# Reshaping a Minibinder Against a DUF2441 Protein

An asparagine projects from a helix of the target, offering an amide that can both donate and accept hydrogen bonds. It belongs to a DUF2441 domain-containing protein from the Bacillus cereus group, paired here with an 87-residue minibinder.

Target sequence: MGIFYHASNADLKKGDLLTIKYGKAMQHPNFYKESEHNYAQHLREMIFEEVRKVNFPSAPSRLDSKYLVKDLKAALAYRKKFNINHVYEVEIEEPGRIITADMTWIDFSSGKHYEELKMLAHNYFSEKRSENYFFETLYDGPVRVKKKVSL

Starting binder: SEEEEIKEAVREILRKYGLEGPDDPPFFIEGLAASIARELASDAESRRAFREVRAEYAGADIREQLEAFAKRSPIARRIARELGLIQ

Modelled complex:
């Protein structure tokens, strides 16, 4: 239970439930067949999910999660870093699996071979902190939009 | 071209749902709209559906346009379900 923030280009309204978008796209043929880059991203996510299933079964899957940020200042930095149009204040109300993980392990995954990807996935799901960490919160339960934050 | 027109319509829908451009997570999902448009444009029923929706639903909100398109195009309906945009 609690208040979080969600950066999104989507035009959301008060009362809307967030949907699973990233995980569904990563597994869709129209995404991963389109380019070698997209296929590599798909495979990276499959490897991360395999490490989660084997070593971190209590953690939420990146394929079934909404992506949140714990505080407003961090959310504003996040949207600016990635040039995202909106920040929403959102609320989680029911039990679900949740972690706050360092997304820089995802950033380090570019160009890495299989064994390095497994190590990075392990760092991510164990909530290990990198030197220049930036946290994201994964939550696989319901998330409801409360309001759009003024920028 | 008609494929480019379909691509722009698909991009607008995907953007509404946060599947085009930097988003949640903050990775740009590149090529998805183009891939979907290519598949739709290769199908005569889908091209007809696109023209009908454009004519009948001009100015309607984007969700309404998606539902109308999915009703008329089995390919659009399948993809939308697979992406979680409709039931």
């Amino acid at each position: 239970m609690g208040i979080f923030y969600h950066a999104s280009n989507a035009d959301l309204k008060k009362g809307d439930l967030l949907t699973i978008k990233y995980g569904k796209a990563m597994q869709h043929p129209n995404f991963y067949k389109e380019s070698e880059h997209n296929y590599a991203q798909h495979l990276r996510e499959m490897i991360f999910e395999e490490v989660r299933k084997v070593n971190f079964p209590s953690a939420p899957s990146r394929l079934d999660s909404k992506y949140l940020v714990k505080d407003l200042k961090a959310a504003l930095a996040y949207r600016k870093k990635f040039n995202i149009n909106h920040v929403y204040e959102v609320e989680i109300e029911e039990p679900g699996r949740i972690i706050t993980a360092d997304m820089t392990w995802i950033d380090f995954s570019s160009g890495k071979h299989y064994e390095e990807l497994k190590m990075l996935a392990h760092n991510y799901f164990s909530e290990k902190r990198s030197e220049n960490y930036f946290f994201e919160t994964l939550y696989d339960g319901p998330v409801r939009v409360k309001k759009k934050v003024s920028l | 071209s008609e494929e480019e027109e379909i691509k722009e319509a698909v991009r607008e829908i995907l953007r509404k749902y946060g599947l085009e451009g930097p988003d949640d997570p903050p990775f740009f999902i590149e090529g998805l709209a183009a891939s979907i448009a290519r598949e739709l444009a290769s199908d005569a029923e889908s091209r007809r559906a696109f023209r009908e929706v454009r004519a009948e639903y001009a100015g309607a909100d984007i969700r309404e346009q998606l539902e109308a398109f999915a009703k008329r195009s089995p390919i659009a309906r399948r993809i939308a379900r697979e992406l979680g945009l409709i039931q």

All structures and effects on binding described here are computed, and none has been tested by experiment.

That asparagine, target Asn30, initially meets Leu32, Ser35, Ile36 and Glu39 on the binder's second helix. Nearby, binder Arg38 forms a salt bridge with target Glu34, while the fifth helix rests against target His28. Every mutation is made in the binder, starting from the best design so far, called the template.

## Design 1

Q: What follows from changing Asp23 to His, in the loop before the second helix, and Phe27 to Lys, within that helix?

A: The pair is expected to enhance affinity and enters the template. Asp23 has no steady partner, whereas histidine lies against target Met103 and Ile106. Lys27 gives up the phenylalanine's contact with target His37. A ring plausibly suits the nonpolar patch better than a carboxylate does, though neither mutation is tested alone.

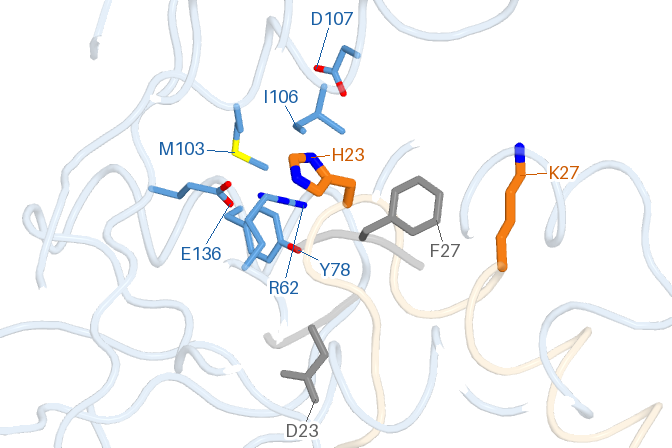
Asp23 to His and Phe27 to Lys, with the old binder laid onto the new pose, old side chains gray, new ones orange, and target residues including Met103 and Ile106 blue. Dashes in these pictures mark polar contacts in a single prediction; the discussion ignores those that don't recur across predictions.

## Design 2

Q: How does the binder fare with Pro22 to Phe in the loop and Glu39 to Ala in the second helix?

A: It is far inferior by the score, so the template stays. Pro22 touches target Tyr22 and Tyr67, and its backbone hydrogen-bonds to target Tyr78. Phenylalanine keeps only the first of these contacts, and alanine cannot replace the glutamate's bond to target Asn30.

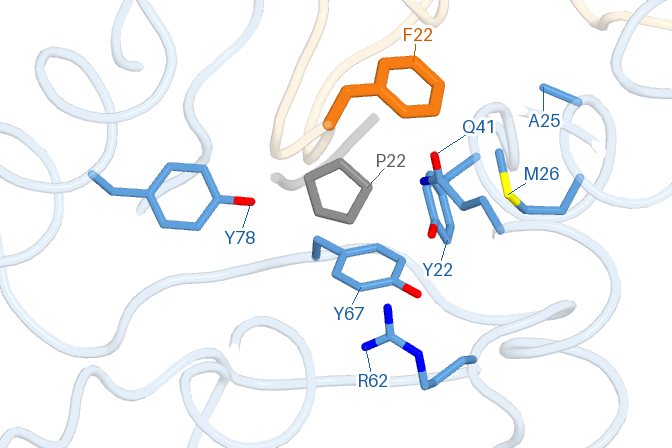
Pro22 to Phe among target Tyr22, Tyr67 and Tyr78.

## Design 3

Q: Suppose the same positions change differently, Pro22 to Arg and Glu39 to Asp?

A: This is expected to reduce affinity and is set aside. Aspartate preserves the bond to target Asn30, while arginine reaches the target's tyrosines and forms a salt bridge with its Glu136. However, it also approaches target Arg62. Repulsion, or the loss of proline's rigidity, may outweigh the added contacts.

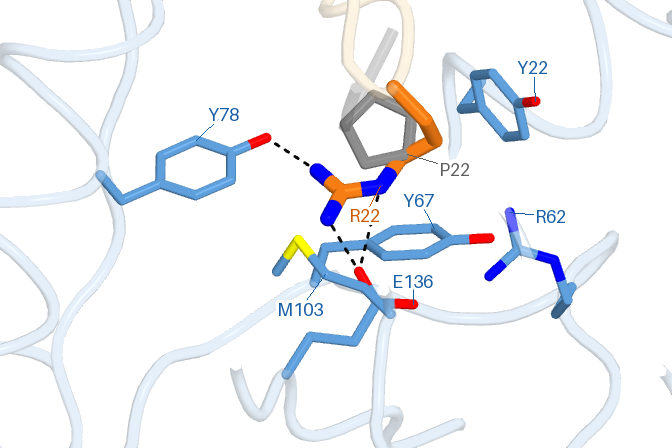
Pro22 to Arg with target Arg62, Tyr78 and Glu136.

## Design 4

Q: What about two loop mutations, Glu20 to Ala and Pro22 to Lys?

A: A large reduction in affinity is expected, and neither is kept. Alanine cannot reproduce Glu20's hydrogen bonds to target Ser8 and the backbone of target Asn9, and lysine replaces the proline that fits against the tyrosines. The binder cannot be placed reliably, so its new contacts are unknown.

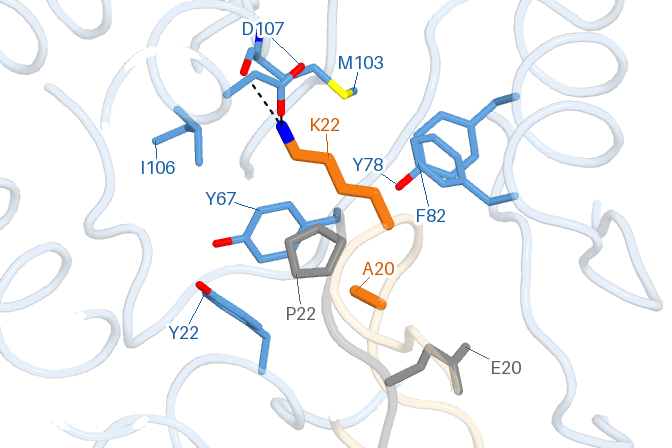
Pro22 to Lys and Glu20 to Ala, with target Tyr22, Tyr67 and Tyr78.

## Design 5

Q: Where do Leu19 to Phe in the loop and Ser35 to Gly in the second helix lead?

A: The design is superior by the score and becomes the template. Phenylalanine settles against target Lys21 and Ala25, which leucine only grazes. Glycine surrenders serine's hydrogen bonds to target Asn30 and Glu34. Fuller loop packing may pay for that loss, or glycine may let the helix sit more comfortably.

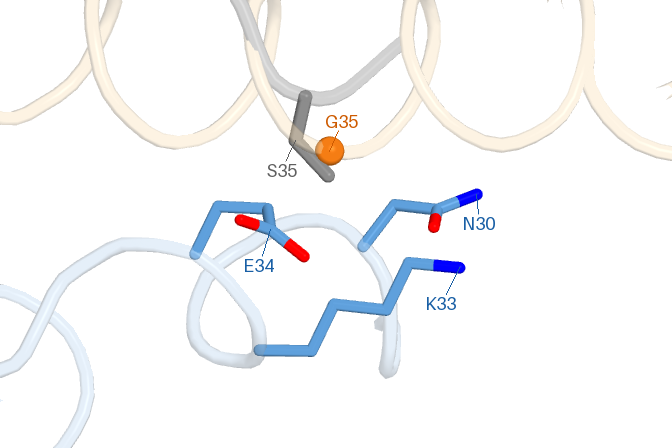
Ser35 to Gly beside target Asn30, Lys33 and Glu34.

## Design 6

Q: What happens with Phe19 to Glu and, early in the second helix, Pro25 to Val?

A: The result is far inferior by the score and is dropped. The mutations remove rings that rest on the target, Phe19 on its Lys21 and Ala25, and Pro25 on its Phe82. Lost packing is a reasonable guess, but no dependable pose emerges to check it.

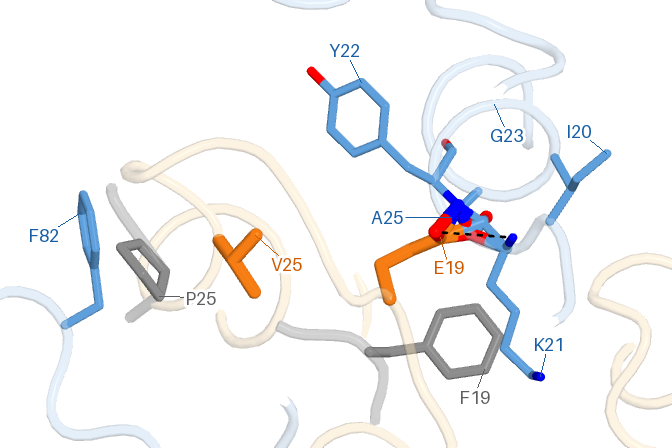
Phe19 to Glu and Pro25 to Val, with target Lys21, Ala25 and Phe82.

## Design 7

Q: How do Glu20 to Gln and Gly35 to Ile compare with the template?

A: They are expected to reduce affinity sharply, and the template stands. Glutamine removes the charge from a hydrogen-bond acceptor facing target Ser8 and Asn9. Isoleucine adds a branched side chain close to target Asn30 and Glu34. Either could unsettle the complex, whose arrangement is now uncertain.

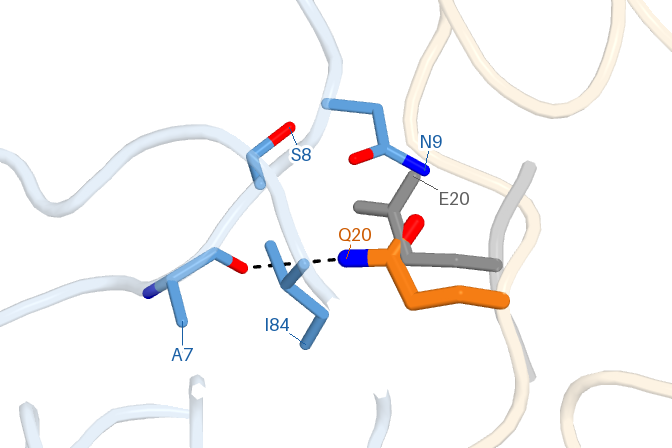
Glu20 to Gln near target Ser8, Asn9 and Ile84.

## Design 8

Q: What comes of Tyr17 to Trp in the first helix and Leu83 to Trp in the fifth?

A: Enhanced affinity is expected, and both carry forward. Leu83 touches only target His28, but tryptophan spreads across target Lys24, Ala25 and His28 and hydrogen-bonds to target Asn30. An indole, with its broad face and NH donor, suits this mixed surface. Trp17 only brushes the target and loses a backbone bond to its Lys21, so position 83 seems the likelier contributor.

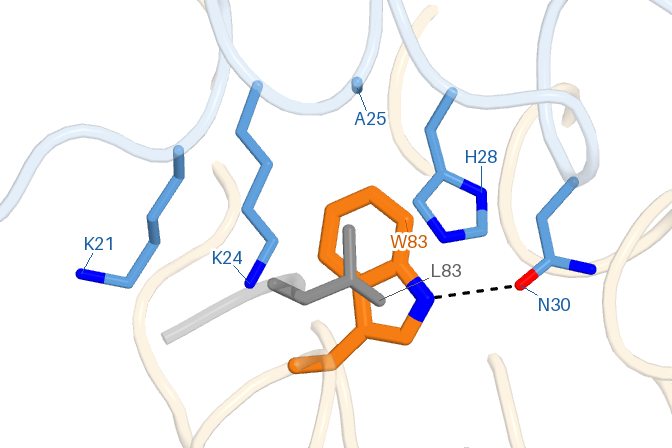
Leu83 to Trp with target Lys24, Ala25, His28 and Asn30.

## Design 9

Q: What if two glycines change, Gly18 to Ser in the loop and Gly31 to Ile in the second helix?

A: By the score this design is far inferior, and it is discarded. In the template, Gly18 skims target Ser8, Ala10 and Lys21, and the backbone of Gly31 bonds to target Asn38. Serine may restrict the turn, or isoleucine may crowd the helix face, but the modeled placement is too uncertain to tell.

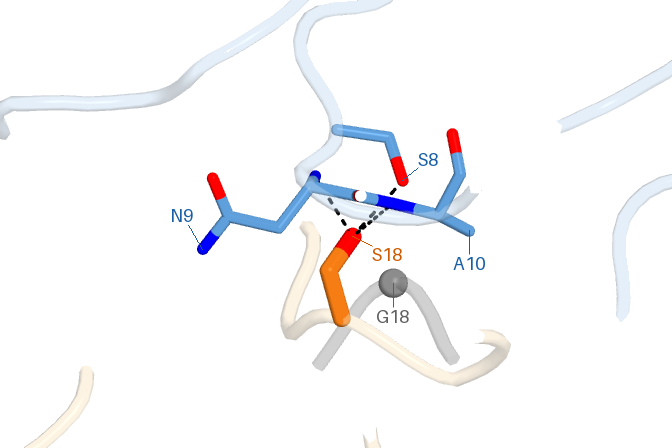
Gly18 to Ser near target Ser8, Asn9 and Ala10.

## Design 10

Q: How does the loop respond to Gly18 to Gln and Glu20 to Asn?

A: These mutations are expected to reduce affinity greatly and are not retained. Gln18 gains a hydrogen bond to target Asn9, but the shorter, neutral Asn20 loses the glutamate's hold on target Ser8 and Asn9. Binder Asp24 and Pro26 also leave target Phe82, suggesting that the disturbance travels along the chain.

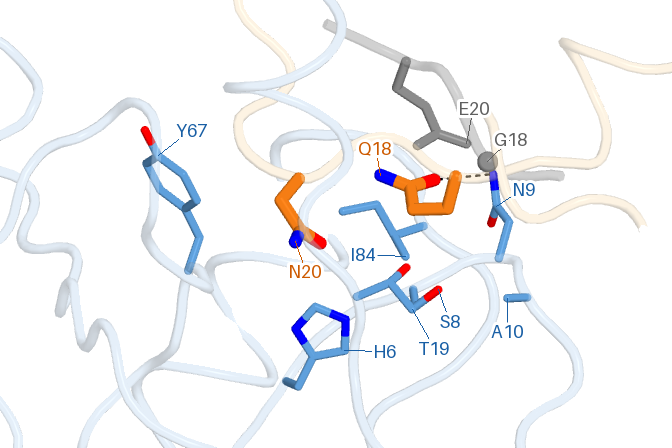
Glu20 to Asn and Gly18 to Gln near target Ser8 and Asn9, with the old binder laid onto the new pose.

## Design 11

Q: What is the effect of His23 to Thr in the loop with Phe28 to Val in the second helix?

A: The design is markedly inferior by the score, leaving the template unchanged. Phe28 spans target Tyr22, Ala25, Met26 and Phe31, of which valine reaches only Met26. Threonine keeps target Met103 but loses target Ile106 and the histidine's bond to target Asp107. Both replacements appear too short to cover these surfaces.

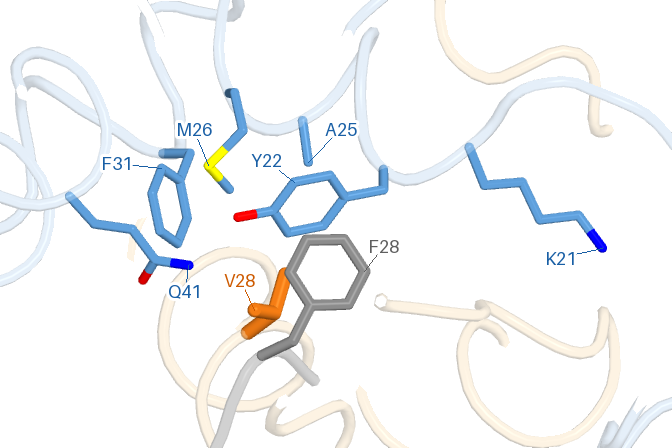
Phe28 to Val with target Tyr22, Ala25, Met26 and Phe31.

## Design 12

Q: And Asp24 to Thr in the loop, together with Ala34 to Pro in the second helix?

A: Much reduced affinity is expected, so both are left behind. Threonine loses the aspartate's contact with target Phe82. Proline still touches target Glu34, as alanine does, but lacks the backbone NH that a helix uses. Helix strain might explain why binder Trp83 also loses its bond to target Asn30.

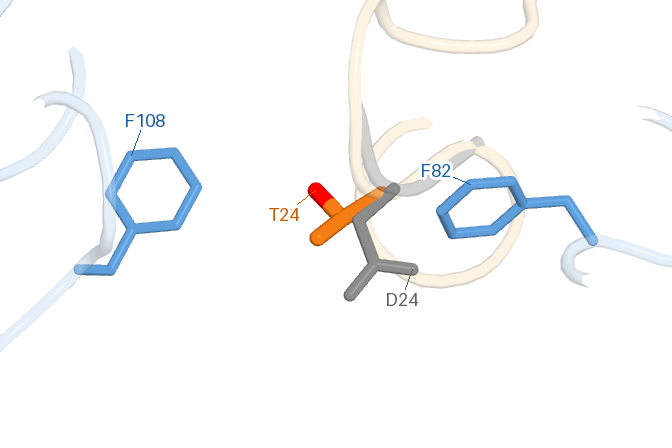
Asp24 to Thr beside target Phe82 and Phe108.

## Design 13

Q: What do Gly35 to Ala and, in the fifth helix, Glu82 to Leu produce?

A: They give a design far inferior by the score, and the template holds. Leucine loses the glutamate's hydrogen bonds to target His28 and Lys24. Alanine gains packing against target Glu34, yet binder Leu32 and Ile36 slip off target Asn30. Even a methyl group may shift this helix, although its effect is not isolated.

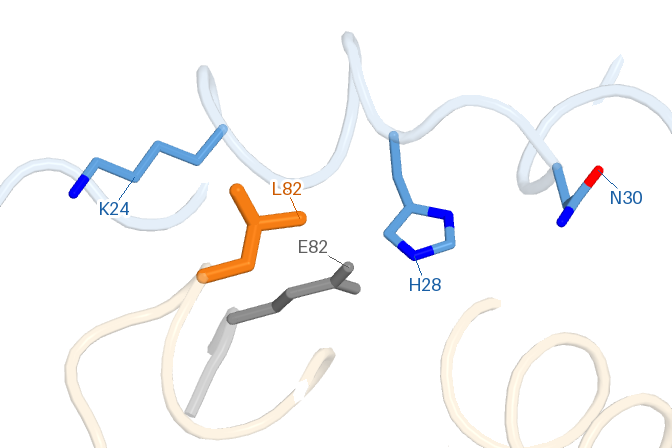
Glu82 to Leu near target Lys24, His28 and Asn30.

## Design 14

Q: How much difference do His23 to Gln and, in the second helix, Arg38 to Lys make?

A: Affinity is expected to stay about the same, and the template is retained. Glutamine preserves the packing against target Met103 and Ile106 while trading a hydrogen bond with target Asp107 for one with target Arg62. Lysine keeps the bond to the backbone of target Glu34 but loses the salt bridge. The changes may be minor or may cancel.

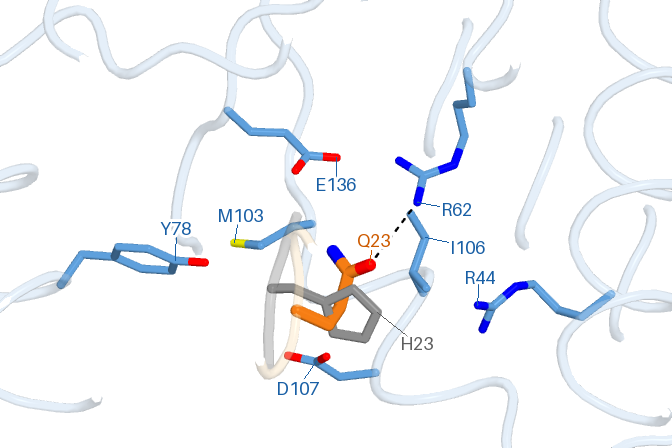
His23 to Gln with target Arg62, Met103, Ile106 and Asp107.

## Design 15

Q: What results from Lys16 to Leu in the first helix and Gly31 to Ala in the second?

A: This pair is superior by the score and joins the template. Ala31 rests against target Phe31, while the glycine's backbone bond to target Asn38 disappears. A methyl group may fill a small space and steady the helix where isoleucine would be too large. Leu16, like the lysine, hardly meets the target, so contacts say little about its role.

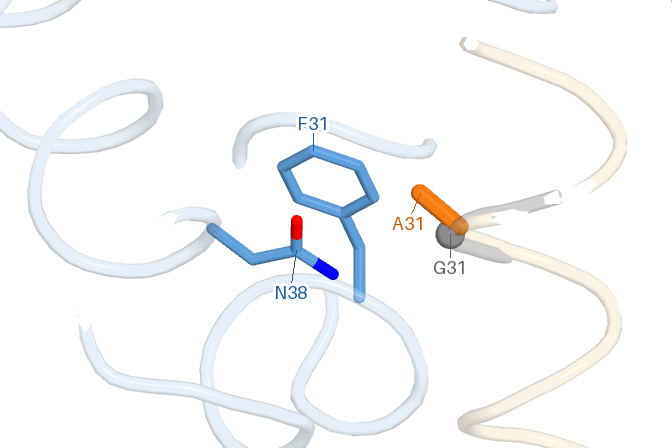
Gly31 to Ala beside target Phe31 and Asn38.

## Design 16

Q: What happens when the second helix takes Lys27 to Glu and Gly35 to Ser?

A: The combination is expected to reduce affinity substantially and is not adopted. Serine regains a hydrogen bond to target Asn30, but binder Asp24 and Pro25 lose their respective contacts with target Phe82 and Tyr78. Neither lysine nor glutamate at position 27 has a steady partner, so direct contacts cannot explain any effect of the charge reversal.

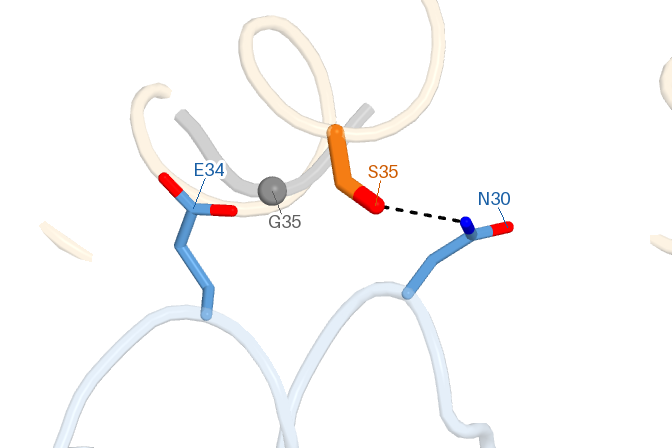
Gly35 to Ser beside target Asn30 and Glu34.

## Design 17

Q: Where do Leu16 to Ser and Phe28 to Asn leave the binder?

A: It is far inferior by the score, and neither mutation is kept. Leu16 only grazes the target, whereas Phe28 lies against its Tyr22 and Ala25. A small polar amide is probably a poor substitute for that ring, although there is no trustworthy pose to show it.

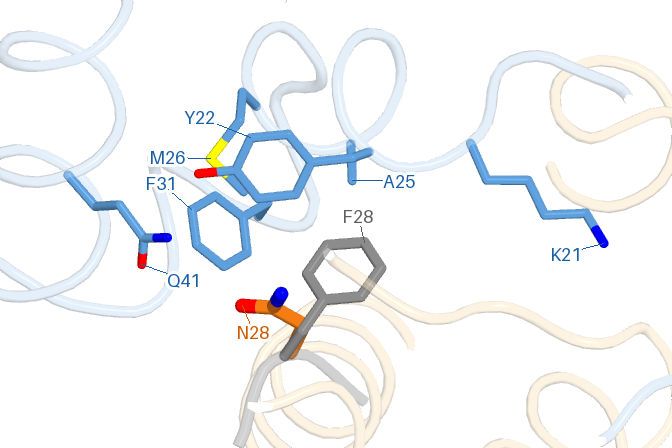
Phe28 to Asn with target Tyr22, Ala25 and Phe31.

## What the target wants

The best overall is Design 15, far superior to the start by the score, with a confidently predicted interface. It carries Lys16 to Leu, Tyr17 to Trp, Leu19 to Phe, Asp23 to His, Phe27 to Lys, Gly31 to Ala, Ser35 to Gly and Leu83 to Trp.

Final binder: SEEEEIKEAVREILRLWGFEGPHDPPKFIEALAAGIARELASDAESRRAFREVRAEYAGADIREQLEAFAKRSPIARRIAREWGLIQ

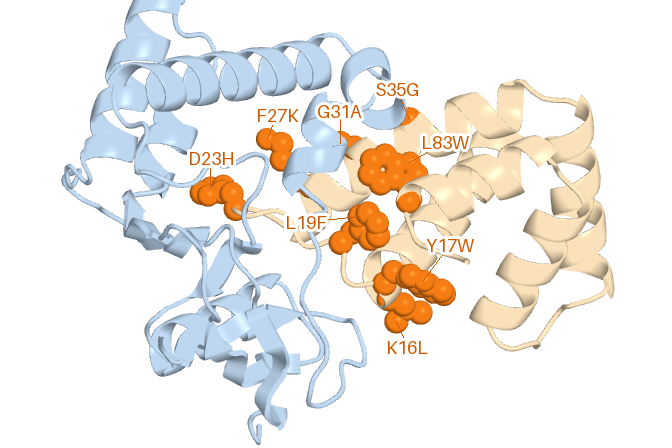
The final complex, with the target pale blue, the binder pale orange, and side chains that differ from the start as orange spheres.

Because the mutations come in pairs, preferences at single positions are inferences. In the binder's loop, the predictions favor Phe19 against target Lys21, Glu20 bonding to target Ser8 and Asn9, and compact Pro22 against target Tyr22 and Tyr67. Position 23 suits histidine or glutamine, polar side chains able to reach across target Met103 and Ile106. Binder Asp24, Pro25 and Pro26 cover target Phe82.

Along the second helix, the predictions favor an aromatic ring at 28, alanine at 31 and glycine at 35, with a basic residue at 38 facing target Glu34 and an acid at 39 facing target Asn30. In the fifth helix, they favor Glu82 bonding to target His28 and the broad ring of Trp83 beside it.

They weigh against replacing binder Gly18, Glu20 or Pro22, shrinking Phe28, placing bulk at 31 or any side chain at 35, and putting proline at 34. An added hydrogen bond or salt bridge is no assurance of better predicted affinity when the surrounding fit is disturbed.